Designing a minibinder against a Cytophagales glycosyl transferase domain protein

The target was a glycosyl transferase family 1 domain-containing protein from Cytophagales.

Target sequence: MSPFHFIFNNLFRQKNQKEDPQRIVKARKIIGFIGAIDHKLDYTLLEHLVSNFPMLDFHFIGPINDFKQAMMMDKYSNVQFFGNQSTPEIKNLSADFDLAILPYTNHEQLTIHQIKANLIMLSPEISIISSYALKDHFGASLNVVSSPDEFVNAIAEATGITSISLSENLILQQFA

Starting binder sequence: MLRELTDEEIEEMEKTPEGAEILRLMRKAAEHYEAGKLSDEITEEALEDLFEDYERWVKRRRRQ

In silico complex, binder last:
């Protein structure tokens, strides 16, 4: 029984729910993250990424520990949070990732052990783009970038998908 | 304090950007919790924080 039912009851009476778009997961490339959704993530960077790639799906697997920040990201139709999942379910969901990201701030509380435990769930051939400088310990291809624009360019290169900001710059250069 | 909002409270919240955002976040908490994506602890923390935001918002409107 939900301990919050008395709070939620009237909230669900709104008829103007956002419709879920029909999702054909196989048709779109998936950028994945495995780990706790907490204060250690760089949400400014993440918003930059998801807004520049509306044709890519961004999947986040892990406990949602910073609700307000996660809900800033949840405004984007190409973002999905899966919550905490069992190890078999994480492996099943992450098997569909085309690329993985480590969008961490340079936070002193980051531990390599926790990051490594999450990365073990990934397919060994998957490429990983990180804003956090990690040693090459994981047997996966790791690309460390030092700016949001470098992160965007790395995603575009790894997926073959042109970002909105790059597309706009190319168009403007043609008409200068 | 955690409680059910009345229809009148919801209508009043929808009239301003600040009130509408608080309401949107409450609805998102409910949505994610019912989908099994939030723990009881995180949901309670989020709702307590949102009801504090609501009380501050009400206080500001009464001052006007």
């Amino acid at each position: 029984m939900s301990p919050f039912h008395f709070i939620f009851n009237n909230l669900f009476r709104q008829k103007n729910q956002k419709e879920d778009p029909q999702r054909i997961v196989k048709a779109r490339k998936i950028i994945g993250f495995i780990g706790a959704i907490d204060h250690k993530l760089d949400y400014t960077l993440l918003e930059h990424l998801v807004s520049n790639f509306p044709m890519l799906d961004f999947h986040f697997i892990g406990p949602i520990n910073d609700f307000k920040q996660a809900m800033m990201m949840d405004k984007y139709s190409n973002v999905q949070f899966f919550g905490n999942q069992s190890t078999p379910e994480i492996k099943n969901l992450s098997a569909d990732f085309d690329l993985a990201i480590l969008p961490y701030t340079n936070h002193e509380q980051l531990t390599i052990h926790q990051i490594k435990a999450n990365l073990i769930m990934l397919s060994p051939e998957i490429s990983i783009i990180s804003s956090y400088a990690l040693k090459d310990h994981f047997g996966a291809s790791l690309n460390v970038v030092s700016s949001p624009d470098e992160f965007v360019n790395a995603i575009a290169e790894a997926t073959g998908i042109t970002s909105i900001s790059l597309s706009e710059n190319l168009i403007l250069q043609q008409f200068a | 304090m955690l409680r059910e909002l009345t229809d009148e409270e919801i209508e009043e919240m929808e009239k301003t950007p600040e009130g509408a955002e608080i309401l949107r976040l409450m609805r998102k908490a409910a949505e994610h919790y019912e989908a099994g994506k939030l723990s009881d602890e995180i949901t309670e923390e989020a709702l307590e924080d949102l009801f504090e935001d609501y009380e501050r918002w009400v206080k500001r409107r009464r001052r006007q």

All structures here were computed rather than measured, so every effect on binding is a prediction.

The first variant was R24D+K37W. Binder R24, in helix 2, lay near the like charge of target K75, while K37, in a binder loop, hydrogen-bonded to the backbone of target F81 and rested against F81 and F82. Against the target, this variant was predicted to perform worse than the starting design, which remained the running best. It could not be placed on the target with confidence. A bulky tryptophan may have been a poor replacement for lysine's flexible reach to the backbone, but either substitution could have been responsible.

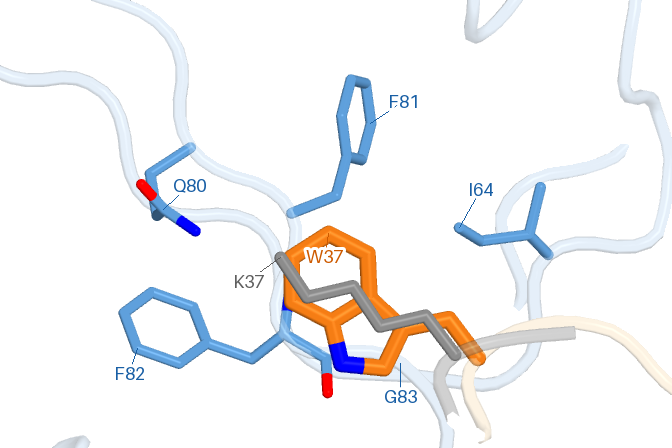
Binder K37W near target I64, F81 and F82, with the old side chain in gray, the new one in orange and target residues in blue. Each close-up shows one of several predicted models, with close polar atoms joined by dashes; the text goes by what most predictions agree on, which may be fewer bonds.

Next came M13L+I42E. Binder M13, in helix 1, had no consistent contact with the target, and I42, in helix 3, only grazed target I64 and N65. Adding the pair was expected to make binding tighter, and this variant became the running best. L13 still made no lasting contact, but E42 hydrogen-bonded to the backbone of target I64, which an isoleucine side chain cannot do. Among other shifts, binder E21 gained a salt bridge to target K75. These polar contacts plausibly explained the gain, although neither substitution was tested alone.

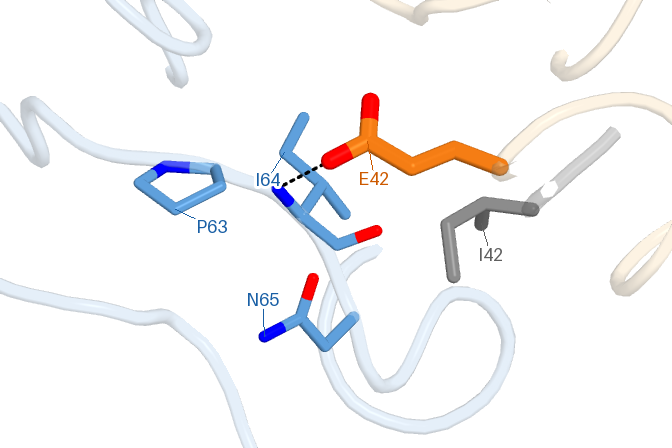
Binder I42E beside target P63, I64 and N65.

E42D+F51M altered two residues in binder helix 3: the glutamate bonded to the backbone of target I64, and a phenylalanine lying against target I7. The binder bearing them underperformed the running best in the prediction. No reliable arrangement of the complex emerged. Aspartate, one carbon shorter than glutamate, may have fallen short of the backbone, or the loss of the aromatic ring may have mattered.

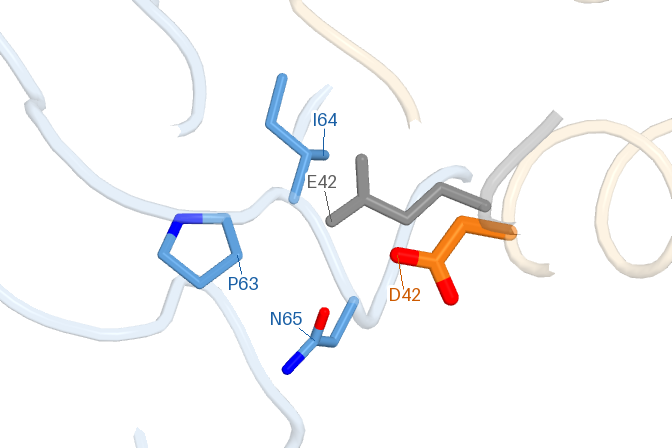
Binder E42D with target P63, I64 and N65.

E45R reversed a charge in binder helix 3, at a residue with no stable target contact. The modelled result was essentially unaltered binding, and the substitution was not kept. Arginine only brushed target N65, probably too peripheral a contact to matter.

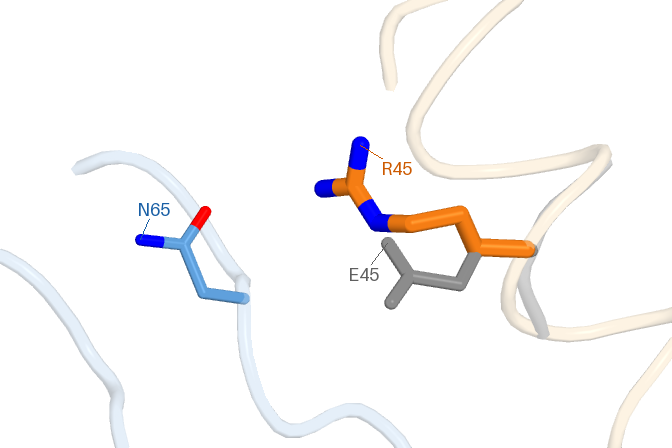
Binder E45R and target N65.

H32F replaced a histidine in binder helix 2 that leaned on target M71. It left the design a far stronger predicted binder and was carried forward with M13L+I42E in the new running best. Phenylalanine kept the contact with target M71 and also reached target I64 and F81, while binder E42 settled against target P63. The larger, nonpolar ring probably suited this hydrophobic cluster better than histidine, whose polar nitrogens are costly to bury without partners.

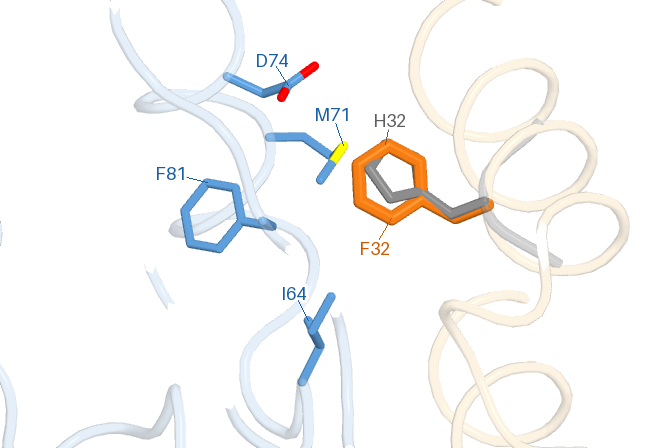
Binder H32F among target I64, M71, D74 and F81.

L2F+E45R changed a leucine in the binder's opening loop, which touched target I7, along with the unengaged E45. Against the target, this variant was predicted to perform on par with the running best and was set aside. F2 met the same isoleucine, and R45 again skimmed target N65. Binder D49 lost its salt bridge to target K68 without evident cost.

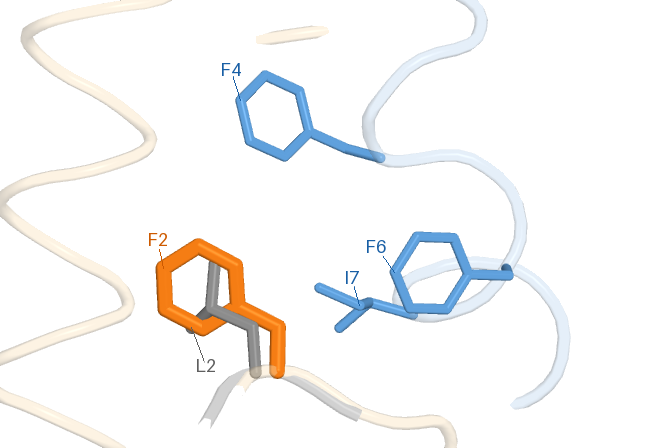
Binder L2F near target F4, F6 and I7.

In M26L+F51Y, the original binder M26, in helix 2, scarcely reached target L11, and F51 lay against target I7. Adding these substitutions was expected to make little difference to binding, and neither was kept. L26 sat more snugly on target L11, with no apparent benefit. Y51 preserved the contact with target I7, suggesting that either aromatic ring could serve.

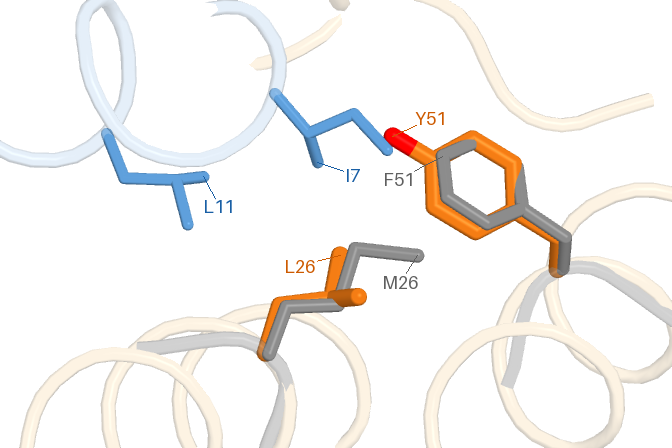
Binder M26L+F51Y with target I7 and L11.

L25H+F32L changed two residues in binder helix 2. L25 had contacted target M71, and F32 had spanned target I64, M71 and F81. The binder bearing this pair was predicted to underperform the running best by a wide margin. H25 still met target M71, but L32 made only glancing contact with target I64, F67 and M71. Binder E21 lost its salt bridge and K37 its hydrogen bond to the target backbone, though R24 gained a salt bridge to target D74. Leucine probably underfilled the space that the ring had occupied, and a polar histidine against methionine may have added to the damage.

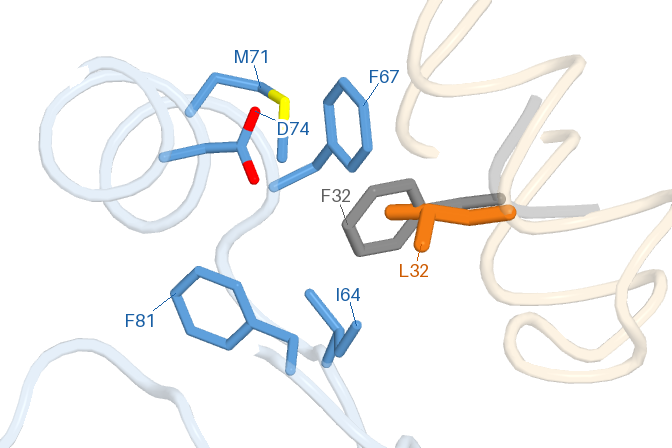
Binder F32L among target I64, F67, M71 and F81.

E21Q removed the charge from the glutamate in binder helix 2 that paired with target K75. The computed outcome was impaired binding, so glutamate stayed. Glutamine made only faint contact with the lysine. Because the two side chains are similar in size, the lost salt bridge was the likely cause.

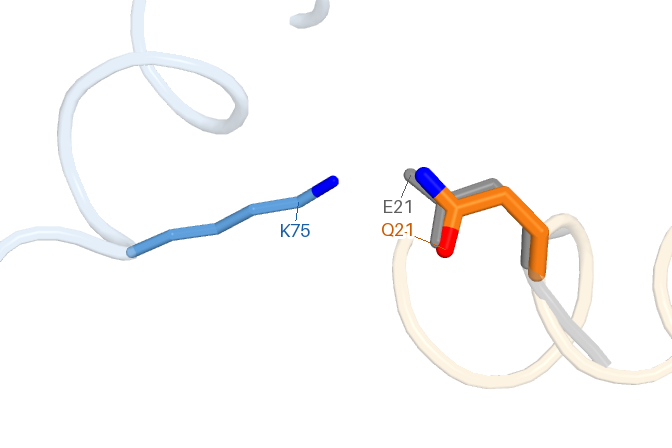
Binder E21Q and target K75.

L2F was then tried alone, replacing the binder leucine next to target I7. It left the design about as good a predicted binder as before and was not adopted. Phenylalanine touched the same residue, so its extra bulk apparently found little more to cover.

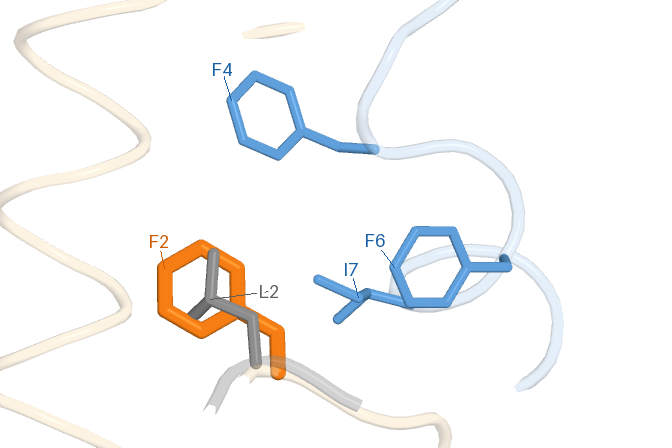
Binder L2F alongside target F4, F6 and I7.

D49E lengthened an acidic residue in binder helix 3 that formed a salt bridge with target K68. Against the target, the variant performed comparably in the model, and the running best stood. Glutamate kept the bridge and also lay along the lysine, suggesting that either length could present the charge.

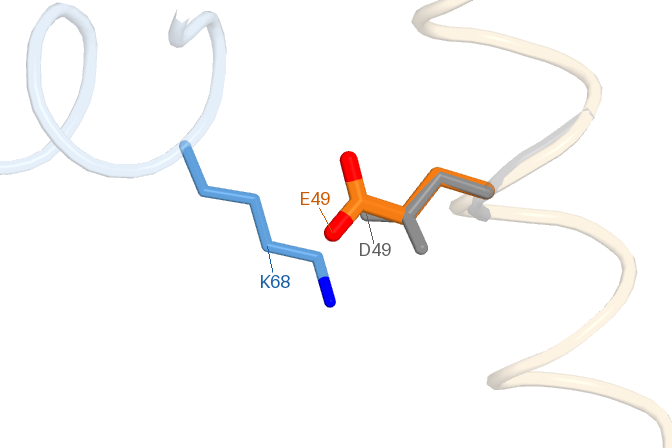
Binder D49E and target K68.

E45R returned on its own, now in the binder containing F32, where E45 still had no regular partner. Adding it was expected to leave binding much the same, and it was not retained. Arginine found no steady partner either, consistent with a position outside the working interface.

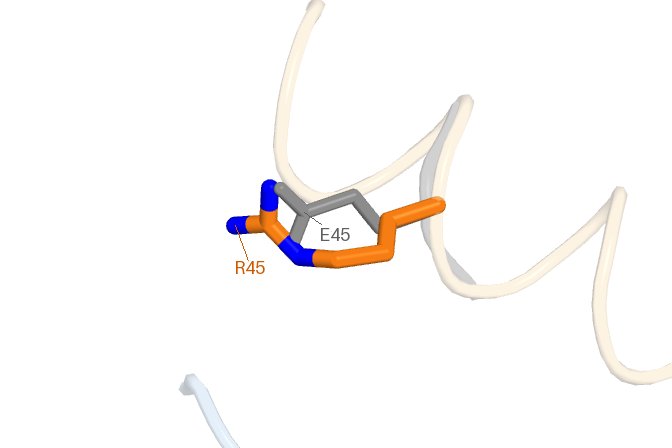
Binder E45R, with no target residue near enough to be drawn.

I22Q+F51Y changed binder I22, a helix 2 residue without persistent target contact, and F51, which rested on target I7. The binder bearing both was predicted to perform like the running best and did not replace it. Q22 remained unengaged and Y51 stayed on target I7, which probably explained the similar result despite small contact shifts elsewhere.

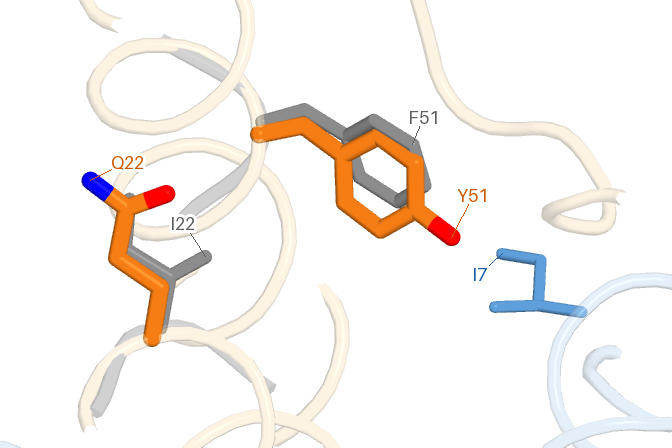
Binder I22Q+F51Y with target I7.

L2F+L23M replaced the binder leucine touching target I7 and another, in helix 2, that just reached target L11. The model indicated essentially unaltered binding, and both leucines stayed. F2 and M23 reproduced the earlier contacts, so these hydrophobic exchanges seemed to offer the target nothing new.

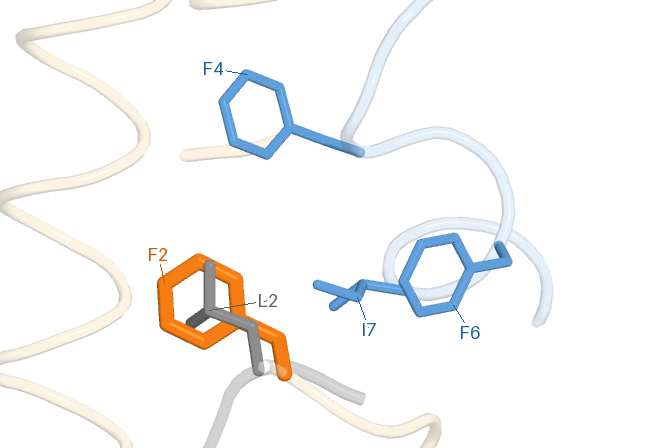
Binder L2F with target F4, F6 and I7.

L25M+D49E involved binder L25, against target M71, and D49, paired with target K68. The substitutions left an about equally good predicted binder and were not carried forward. M25 spread across target K68, M71 and M72, whereas E49 now hardly met the lysine. A gain may have offset a loss, or neither change may have mattered much.

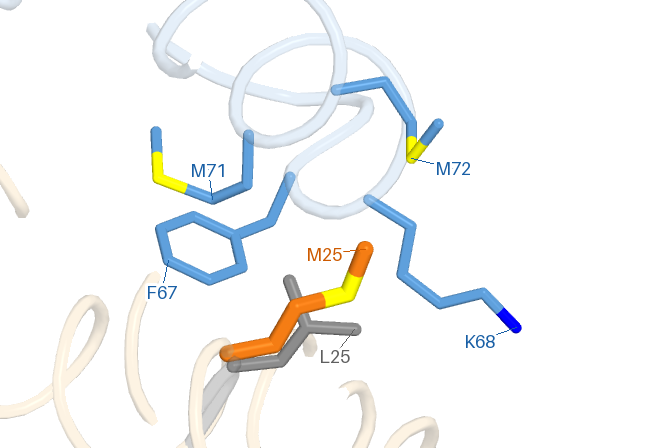
Binder L25M near target F67, K68, M71 and M72.

In E4A+M26F, the original E4, in the binder's opening loop, rested on target N10, and M26 lightly touched target L11. Against the target, this variant was predicted to be level with the running best, which was retained. A4 only grazed target F6, I7 and N10, while F26 made fuller contact with target L11. Binder L25 and L50 gained contact with target K68, and binder F51 left target I7. Packing appeared to be redistributed without net benefit.

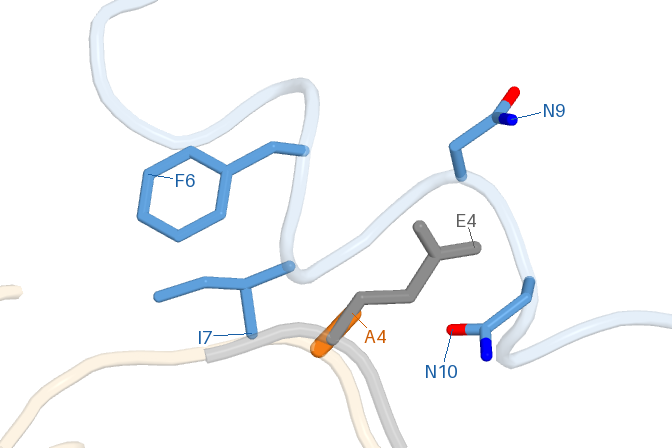
Binder E4A near target F6, I7, N9 and N10.

F51Y, on its own, added a hydroxyl to the binder ring lying against target I7. Binding was expected to be essentially no different, and phenylalanine stayed. Tyrosine held the same contact, while binder R27 traded its contact with target F12 for a hydrogen bond to target Q14. The hydroxyl seemed to be accommodated without contributing anything.

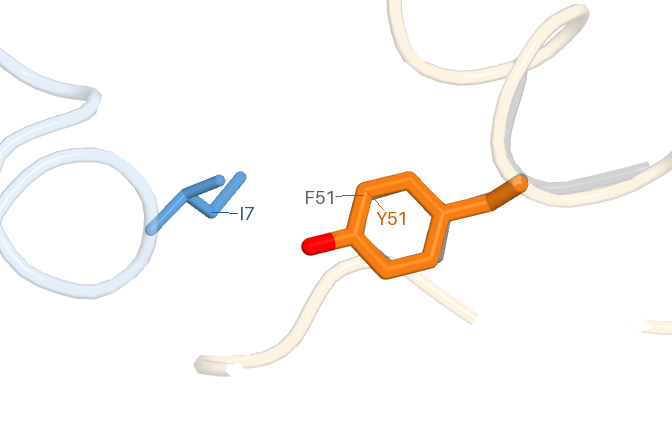
Binder F51Y and target I7.

D7N+L50F changed binder D7, in helix 1, which hydrogen-bonded to target N10, and L50, in helix 3, which brushed target K68. The binder bearing the pair was predicted to underperform the running best, so it was dropped. Yet N7 hydrogen-bonded to target N10 and R13, and F50 lay against target F67 and K68. Although binder E42 lost contact with target P63, the contacts did not readily explain the decline.

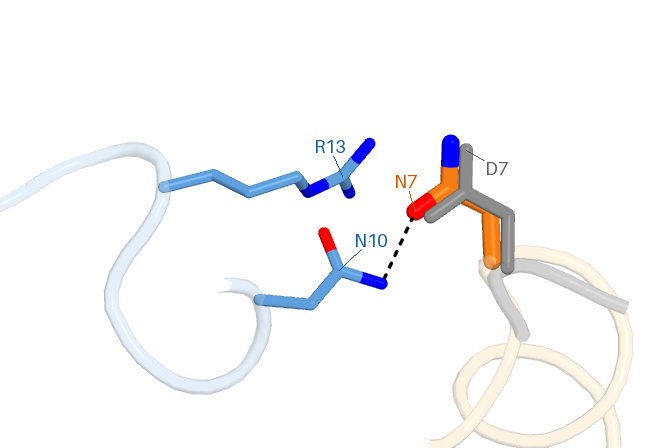
Binder D7N with target N10 and R13.

E4Q neutralized the binder loop glutamate that rested on target N10. The modelled result was practically unaltered binding, and the substitution was not kept. Glutamine lay against the same asparagine, suggesting that this contact did not depend on charge.

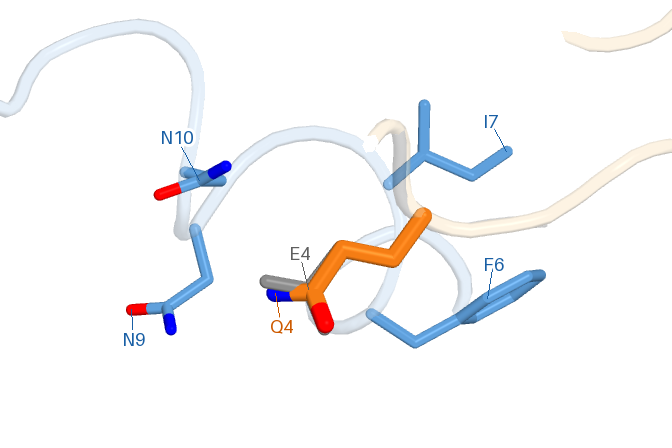
Binder E4Q near target F6, I7, N9 and N10.

The best design overall carried M13L+H32F+I42E. It was predicted to bind far better than the starting design, and its interface was modelled with confidence.

Final binder sequence: MLRELTDEEIEELEKTPEGAEILRLMRKAAEFYEAGKLSDEETEEALEDLFEDYERWVKRRRRQ

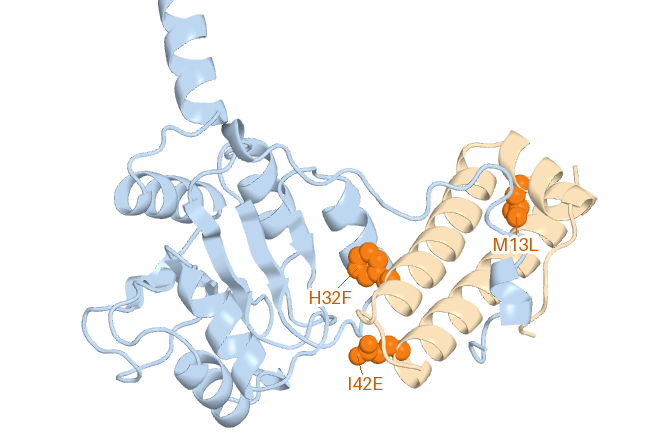
The whole final complex, with the target in pale blue, the binder in pale orange and the side chains from M13L+H32F+I42E as orange spheres.

For this target, the predictions most clearly favored a nonpolar aromatic ring at binder position 32, set among target I64, M71 and F81. They also favored a negative charge at binder position 21, opposite target K75. Glutamate at binder position 42 and lysine at 37, reaching the backbone of target I64 and F81 respectively, appeared useful, though both were changed only in pairs. A hydrophobic residue suited binder position 25, against target M71, and either phenylalanine or tyrosine suited position 51, against target I7. Binder Y33 and L47 covered target F4 and F8, and binder A29, L38 and A46 surrounded target F67, but these were never varied.

The predictions argued against histidine at binder position 32 and against neutralizing E21. They also disfavored L25H+F32L, R24D+K37W, E42D+F51M and D7N+L50F, without showing which member of each pair was responsible. The substitutions tried at binder positions 2, 4, 22, 23, 26, 45 and 49 were tolerated, but even those that added contact brought no predicted gain.